Nanobody substitutions against a head decoration protein

The target is a head decoration protein from Alphaproteobacteria.

Target sequence: MADRFEHLSPELSDPSSDYFDITPSDGTDFDQVTRGVYVGGSGDLAAVRKDDNTVVVFHGVLAGTLLPIRAKRINSTGTTATDIVGLA

Starting nanobody, numbered sequentially along the chain: EVQLVESGGGLVQAGGFLRLSCELRGSTLSTSNMAWFRQAPGKEREFVAGMLANGTTFEFVKGRFTISRDNAKSTVYLQMSSLKPEDTAIYFCARLSRRFQDLDESDADYWGRGTQVTVSS

In silico complex, binder last:
Amino acid sequence: MADRFEHLSPELSDPSSDYFDITPSDGTDFDQVTRGVYVGGSGDLAAVRKDDNTVVVFHGVLAGTLLPIRAKRINSTGTTATDIVGLA
Amino acid sequence: EVQLVESGGGLVQAGGFLRLSCELRGSTLSTSNMAWFRQAPGKEREFVAGMLANGTTFEFVKGRFTISRDNAKSTVYLQMSSLKPEDTAIYFCARLSRRFQDLDESDADYWGRGTQVTVSS
């Protein structure tokens, strides 16, 4: 459980990027736009696009999936996935 | 060579329904990330809905459109309901790159020719 990210590929690139825990929020953007969003517990994921604040809902994301998306926020409304990690 | 062939567009009254079809040729649908985009006159192409190879669907929040597929027919569908005049656009099928990131037109490697949907009031 503690080291879920030890197998993540360095091809998600930029060595200065970090992982950060995501607590879904309808009002609070991340400090950085993601380059990927990891889902540890399966469910729906409501991601907010950087450019126009459009909310895109991914339905039924499987546990262990890394979505290679640029999101500025994950909304709590529409998100049932858990153990969500941003890569920036 | 990869080809995307859309069909099913047309003229429909507000409140109506259409189902768009997109056949993927020259590649395997079940291993492809696919999306529908639309472009109204004078606007940029905008994302409508998509489906990842593993079956995960994604769309604008509370969209009136549902994406589905039939891998045996190599075809992706967009079921459009409760259509409004602002849905008038050319609808394009696209295959997304493996590194789709922005959820916009820059993520597409291949495009269909598009099919016109016109919603009259």

All structures and effects on binding here come from computation, not experiment.

Problem. Indicate whether F58→Y in the nanobody's CDR2 is predicted to raise, lower, or preserve binding.

Solution. It lowers predicted binding sharply. In the parent, here the starting nanobody, F58 rests against target V56 and F58, but the mutant cannot be placed with confidence. The added hydroxyl may be hard to accommodate on this nonpolar patch. F58 stays.

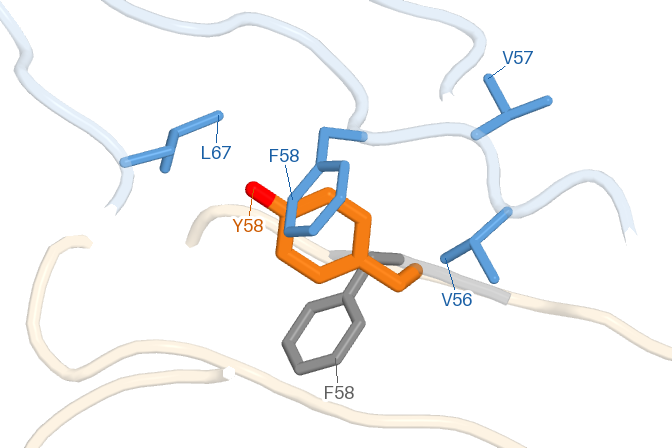
F58→Y overlaid on the parent's pose near target V56, V57, F58 and L67, with the old side chain gray, the new one orange and target residues blue. Here and below, any dashes link polar atoms that lie close in one sampled model; the text follows the consensus of the predictions, so the two can differ.

Problem. What does T56→I/F58→I, in CDR2, do to predicted binding?

Solution. It strengthens it. I56 keeps threonine's contact with target F58 and also reaches V61, while I58 covers target V56 and F58 as phenylalanine did. Nanobody E59 loses its hydrogen bond to target H59, and L103 loses some packing. Branched hydrocarbon side chains plausibly suit this patch, though neither substitution can be credited alone. This mutant becomes the parent.

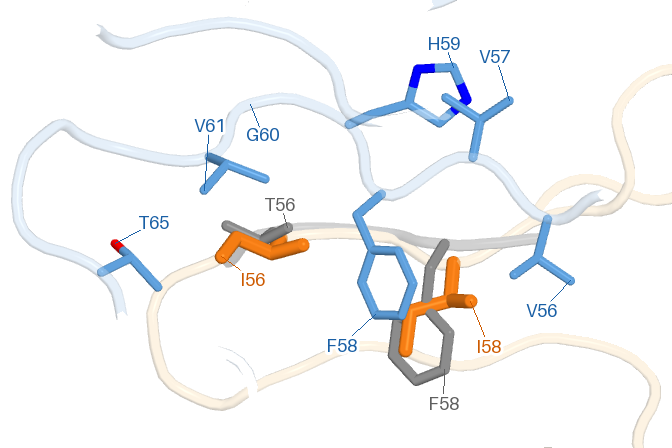
T56→I/F58→I beside target V56, F58 and V61.

Problem. Determine whether the I56→L mutant retains, exceeds, or falls short of the parent's predicted binding.

Solution. It falls far short. The parent's I56 lies against target F58 and V61, whereas the mutant has no reliable pose. Leucine is just as large and nonpolar but branches farther from the backbone, so shape probably matters here. I56 is kept.

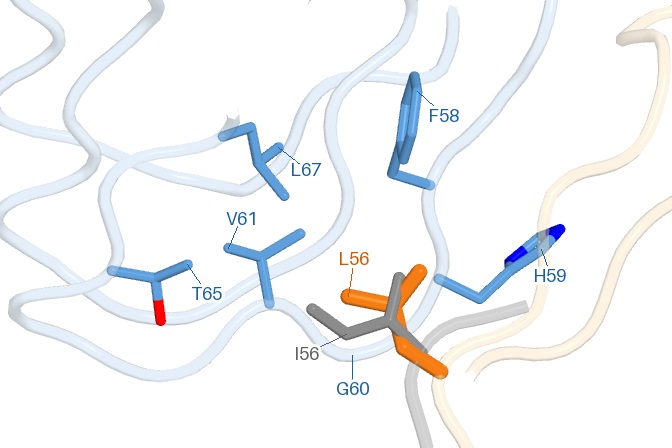
I56→L near target F58 and V61.

Problem. Indicate whether L103→F, in CDR3, raises, lowers, or preserves modelled binding.

Solution. It lowers it greatly. The ring packs against target F58 and I69, but the hydrogen bond from this position's backbone to target R49 disappears, as does nanobody F100's contact with I69. The extra bulk may displace the loop. L103 remains.

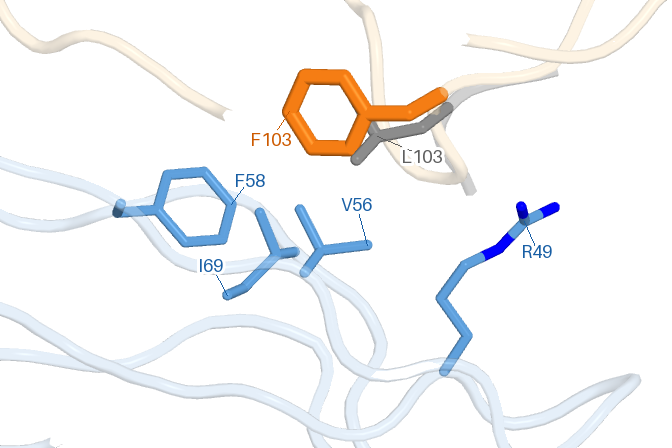
L103→F among target R49, V56, F58 and I69.

Problem. What is R98→P/R99→Y/Q101→S, in CDR3, expected to do to binding?

Solution. It strengthens predicted binding, although the contacts hardly show why. P98 only grazes target P68, as arginine did, and Y99 now brushes it too. Like glutamine, S101 packs against target R70 and bonds to it backbone to backbone. Proline may stiffen the loop, or shedding positive charge may help near R70. All three substitutions enter the parent together.

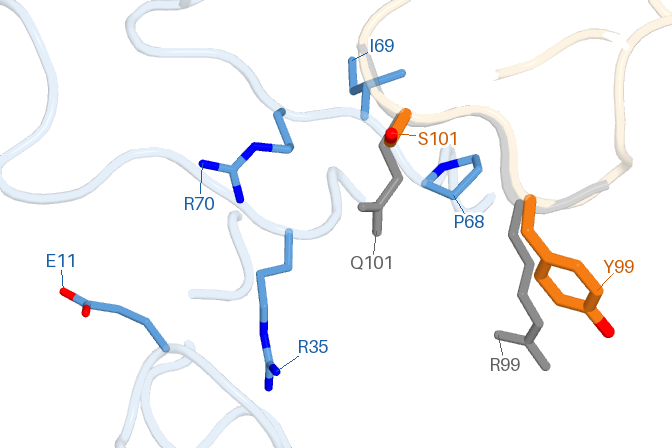
Q101→S and R99→Y near target P68, I69 and R70.

Problem. Determine whether the I56→T mutant retains, exceeds, or falls short of the parent's computed binding.

Solution. It exceeds it. The restored threonine gives up target V61 but still packs against F58, and now forms a hydrogen bond to the backbone of target G60. It shares isoleucine's branching at the beta carbon and adds a hydroxyl, which likely explains the gain. T56 is carried forward.

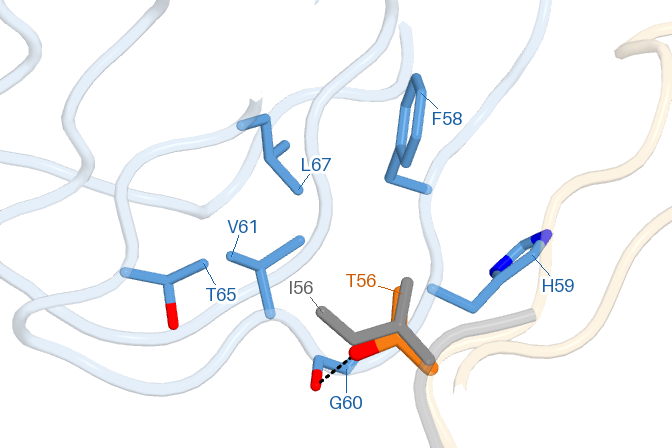
I56→T beside target F58, G60 and V61.

Problem. Indicate whether L103→I should raise, lower, or preserve binding in the model.

Solution. It lowers predicted binding substantially. I103 keeps the backbone hydrogen bond to target R49 and adds contact with F58. Nanobody E59 regains its bond to target H59, while I58 loses target V56. These shifts do not explain so large a drop, but they suggest that the R49 bond alone is insufficient. The parent keeps leucine.

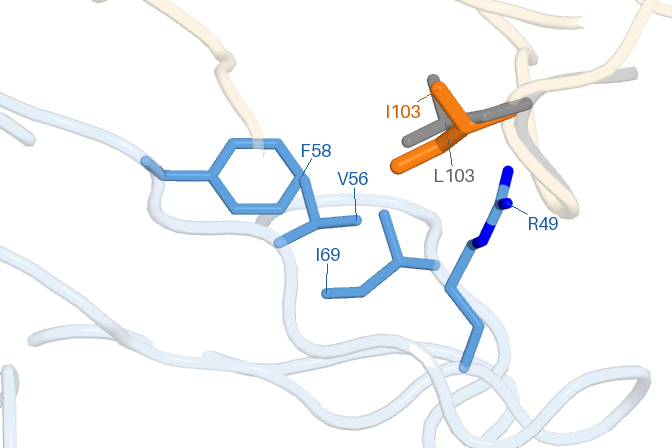
L103→I among target R49, V56, F58 and I69.

Problem. What does L52→E/I58→L/P98→L, spanning CDR2 and CDR3, do to modelled binding?

Solution. It weakens it severely, leaving no dependable pose. In the parent, L52 skims target L67, I58 sits on target V56 and F58, and P98 skims P68. A charge near L67, a reshaped side chain at 58 or a looser CDR3 could each be responsible. None is adopted.

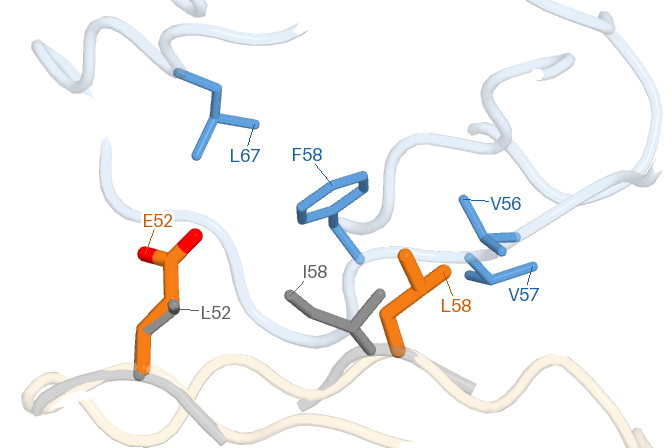
I58→L and L52→E overlaid on the parent's pose near target V56, F58 and L67.

Problem. Determine whether the T56→N mutant retains, exceeds, or falls short of the parent's expected binding.

Solution. It falls well short, and its placement is uncertain. The parent's T56 packs against target F58 and bonds to the G60 backbone. Asparagine can also form hydrogen bonds but, like leucine, lacks the beta branch of threonine and isoleucine. That branch appears to be what this position needs, and T56 stays.

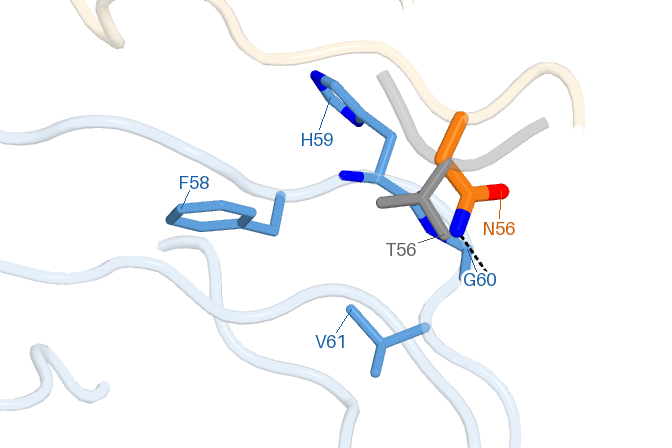
T56→N near target F58, H59 and G60.

Problem. Indicate whether T57→W/I58→F/P98→F, in CDR2 and CDR3, raises, lowers, or preserves predicted binding.

Solution. It lowers it markedly. W57 keeps the backbone pairing with target H59 and adds packing there, F58 covers the same target residues as isoleucine, and F98 still only grazes P68. Nanobody L103 gains target V56, but F100 loses I69, as it did with L103→F. The added rings may disturb CDR3, though no single one can be blamed. The parent is unchanged.

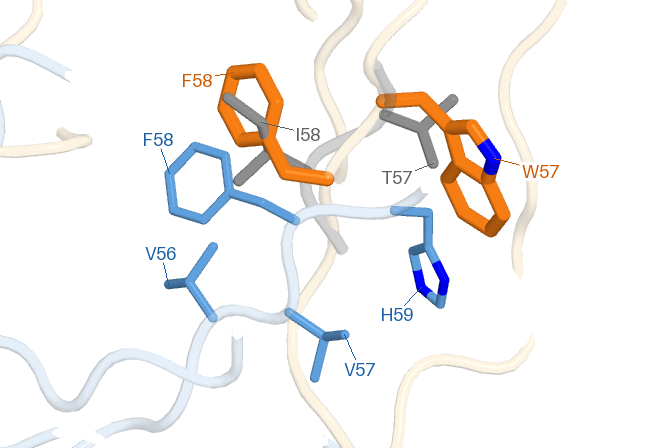
I58→F and T57→W beside target V56, F58 and H59.

Problem. What does L103→G do to computed binding?

Solution. It weakens it drastically, and no trustworthy pose emerges. The parent bonds to target R49 through the backbone at 103, which glycine could in principle still do. With phenylalanine and isoleucine also faring poorly, leucine's particular size and shape probably help seat the loop. L103 is retained.

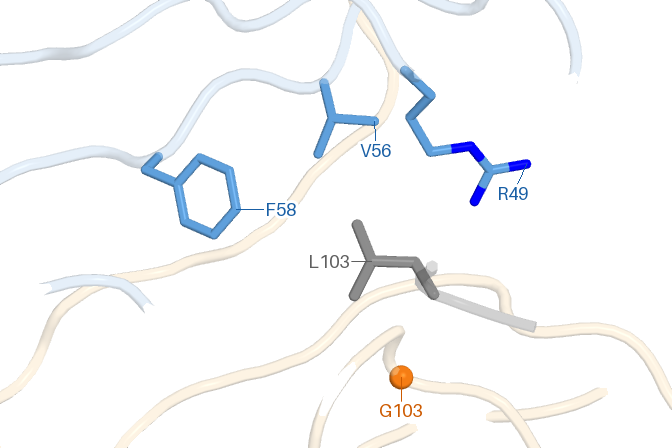
L103→G near target R49, V56 and F58.

Problem. Determine whether the E59→N mutant, altered in CDR2, retains, exceeds, or falls short of the parent's predicted binding.

Solution. It retains about the same level. N59 keeps the backbone pairing with target V57 but loses glutamate's packing against H59. Nanobody F60, F100 and L103 pick up contacts, while I58 loses target V56. The changes may cancel, and a negative charge at 59 seems dispensable. With no clear gain, E59 stays.

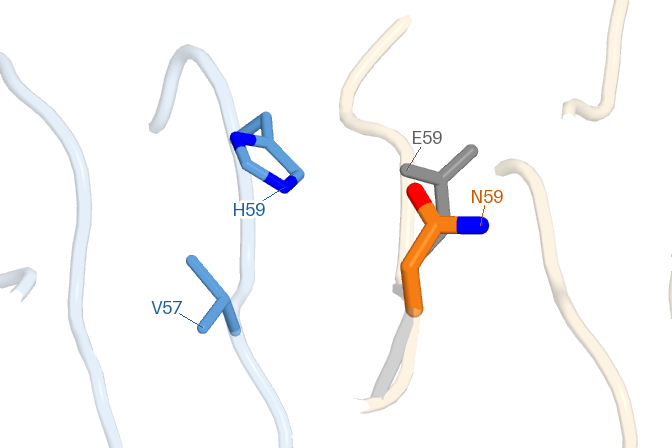
E59→N beside target V57 and H59.

Problem. Indicate whether T57→P/S101→F, in CDR2 and CDR3, is expected to raise, lower, or preserve binding.

Solution. It lowers predicted binding. Both positions keep their backbone bonds, P57 adds packing against target H59, and F101 adds packing and a backbone bond to P68. However, nanobody T56 loses its hydrogen bond to target G60, and the D102 backbone loses its bond to R49. Those losses may outweigh the new contacts. Neither substitution is kept.

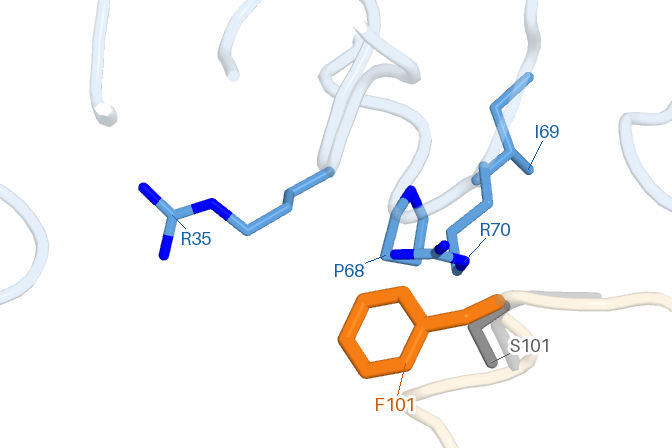
S101→F near target R35, P68, I69 and R70.

Problem. What does E59→D do to binding in the model?

Solution. It strengthens predicted binding. D59 keeps the backbone pairing with target V57 and the packing against H59, and adds a hydrogen bond to H59. Target V56 now contacts nanobody L103 in place of I58. The shorter side chain probably positions its carboxylate well for the histidine, a bond that similarly sized asparagine did not make. D59 joins the parent.

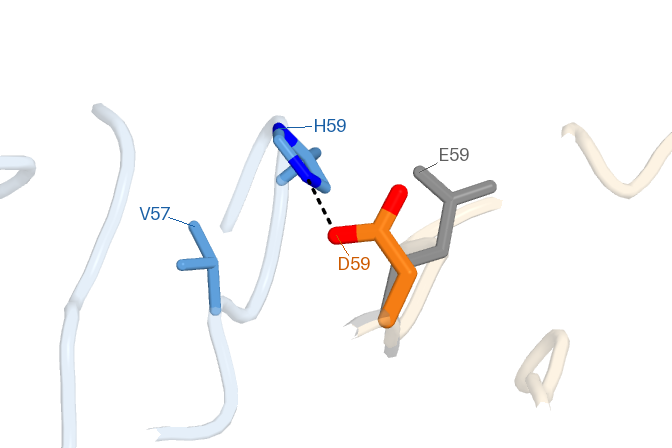
E59→D beside target V57 and H59.

Problem. Determine whether the L52→I/Y99→A/F100→Y mutant, altered in CDR2 and CDR3, retains, exceeds, or falls short of the parent's modelled binding.

Solution. It falls short. I52 loses leucine's faint contact with target L67, A99 still brushes P68, and Y100 packs against P68 and I69 as phenylalanine did. Such similar contacts leave the cause unclear, though a hydroxyl at 100 may suit these nonpolar neighbors poorly. The parent stands.

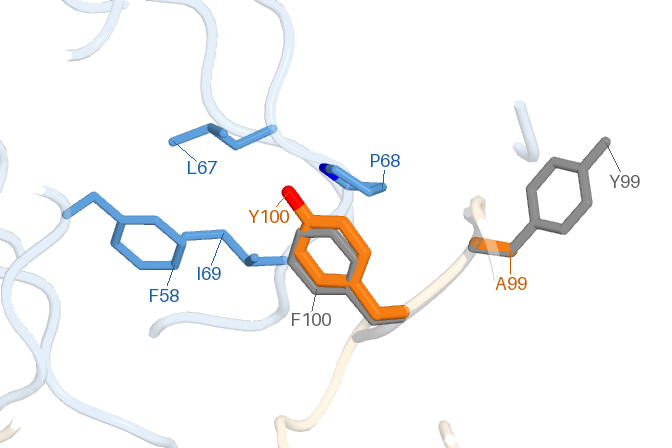
F100→Y and Y99→A near target L67, P68 and I69.

Problem. Indicate whether D59→G/L103→F raises, lowers, or preserves computed binding.

Solution. It lowers it steeply. G59 keeps the backbone pairing with target V57 but loses both the packing and the hydrogen bond at H59. F103 moves from target V56 to F58 and I69, again without the R49 bond. L103→F was very costly alone, so glycine's share is unknown. Both substitutions are dropped.

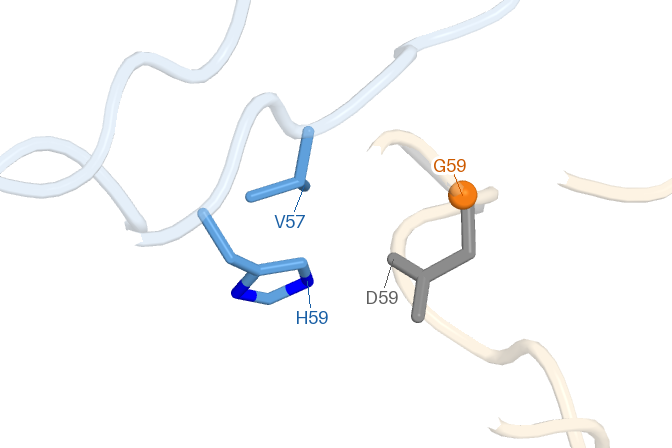
D59→G beside target V57 and H59.

Problem. What does F100→P, in CDR3, do to predicted binding?

Solution. It weakens it greatly. The phenylalanine ring packs against target P68 and I69, which proline hardly reaches. Nanobody Y99 settles onto P68, but S101 loses its packing against target R70 and D102 its backbone bond to R49. Removing the ring and constraining the backbone likely unseat this stretch of the loop. F100 stays.

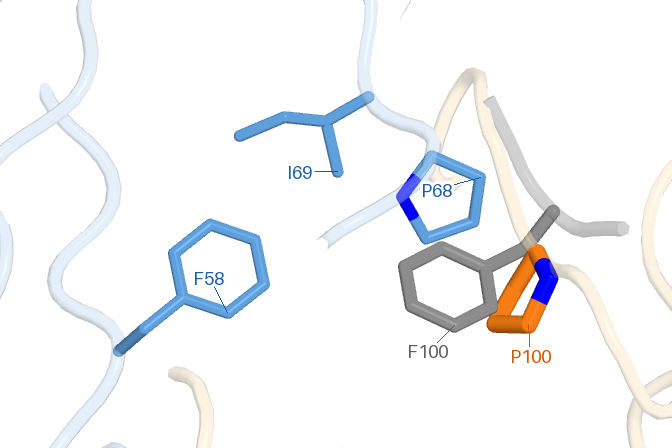
F100→P near target F58, P68 and I69.

The best design overall is the parent established by E59→D. It differs from the start by F58→I/E59→D/R98→P/R99→Y/Q101→S, has a confidently modelled interface, and is predicted to bind far better.

Final sequence: EVQLVESGGGLVQAGGFLRLSCELRGSTLSTSNMAWFRQAPGKEREFVAGMLANGTTIDFVKGRFTISRDNAKSTVYLQMSSLKPEDTAIYFCARLSPYFSDLDESDADYWGRGTQVTVSS

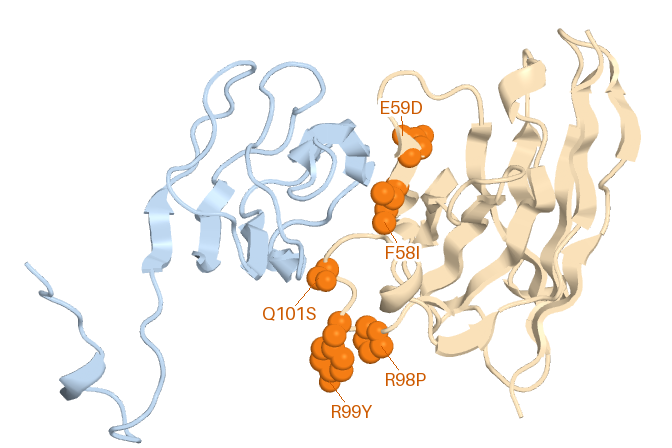
The final complex, with the target pale blue, the nanobody pale orange and side chains that differ from the start as orange spheres.

The predictions favor a binder that holds this target with both CDR2 and CDR3. In CDR2, the backbone at 57 and 59 pairs with target H59 and V57. Position 56 prefers a beta-branched side chain, with threonine best placed to combine packing on target F58 with a bond to G60. Position 58 suits a nonpolar residue such as isoleucine, and 59 favors aspartate facing target H59. Framework F60 and V61 add packing around target T54 to V56.

In CDR3, the predictions favor phenylalanine at 100 against target P68 and I69, and leucine at 103, touching V56 and bonding through its backbone to R49. Between them, S101 pairs with the backbone of target R70, and D102 forms a salt bridge with R70. Proline at 98, tyrosine at 99 and serine at 101 are supported only as a group.

The substitutions to avoid on these predictions are leucine or asparagine at 56, tyrosine at 58, proline at 100, and phenylalanine, isoleucine or glycine at 103. Extra packing is a poor trade when the hydrogen bonds to target G60 or R49 are lost along the way.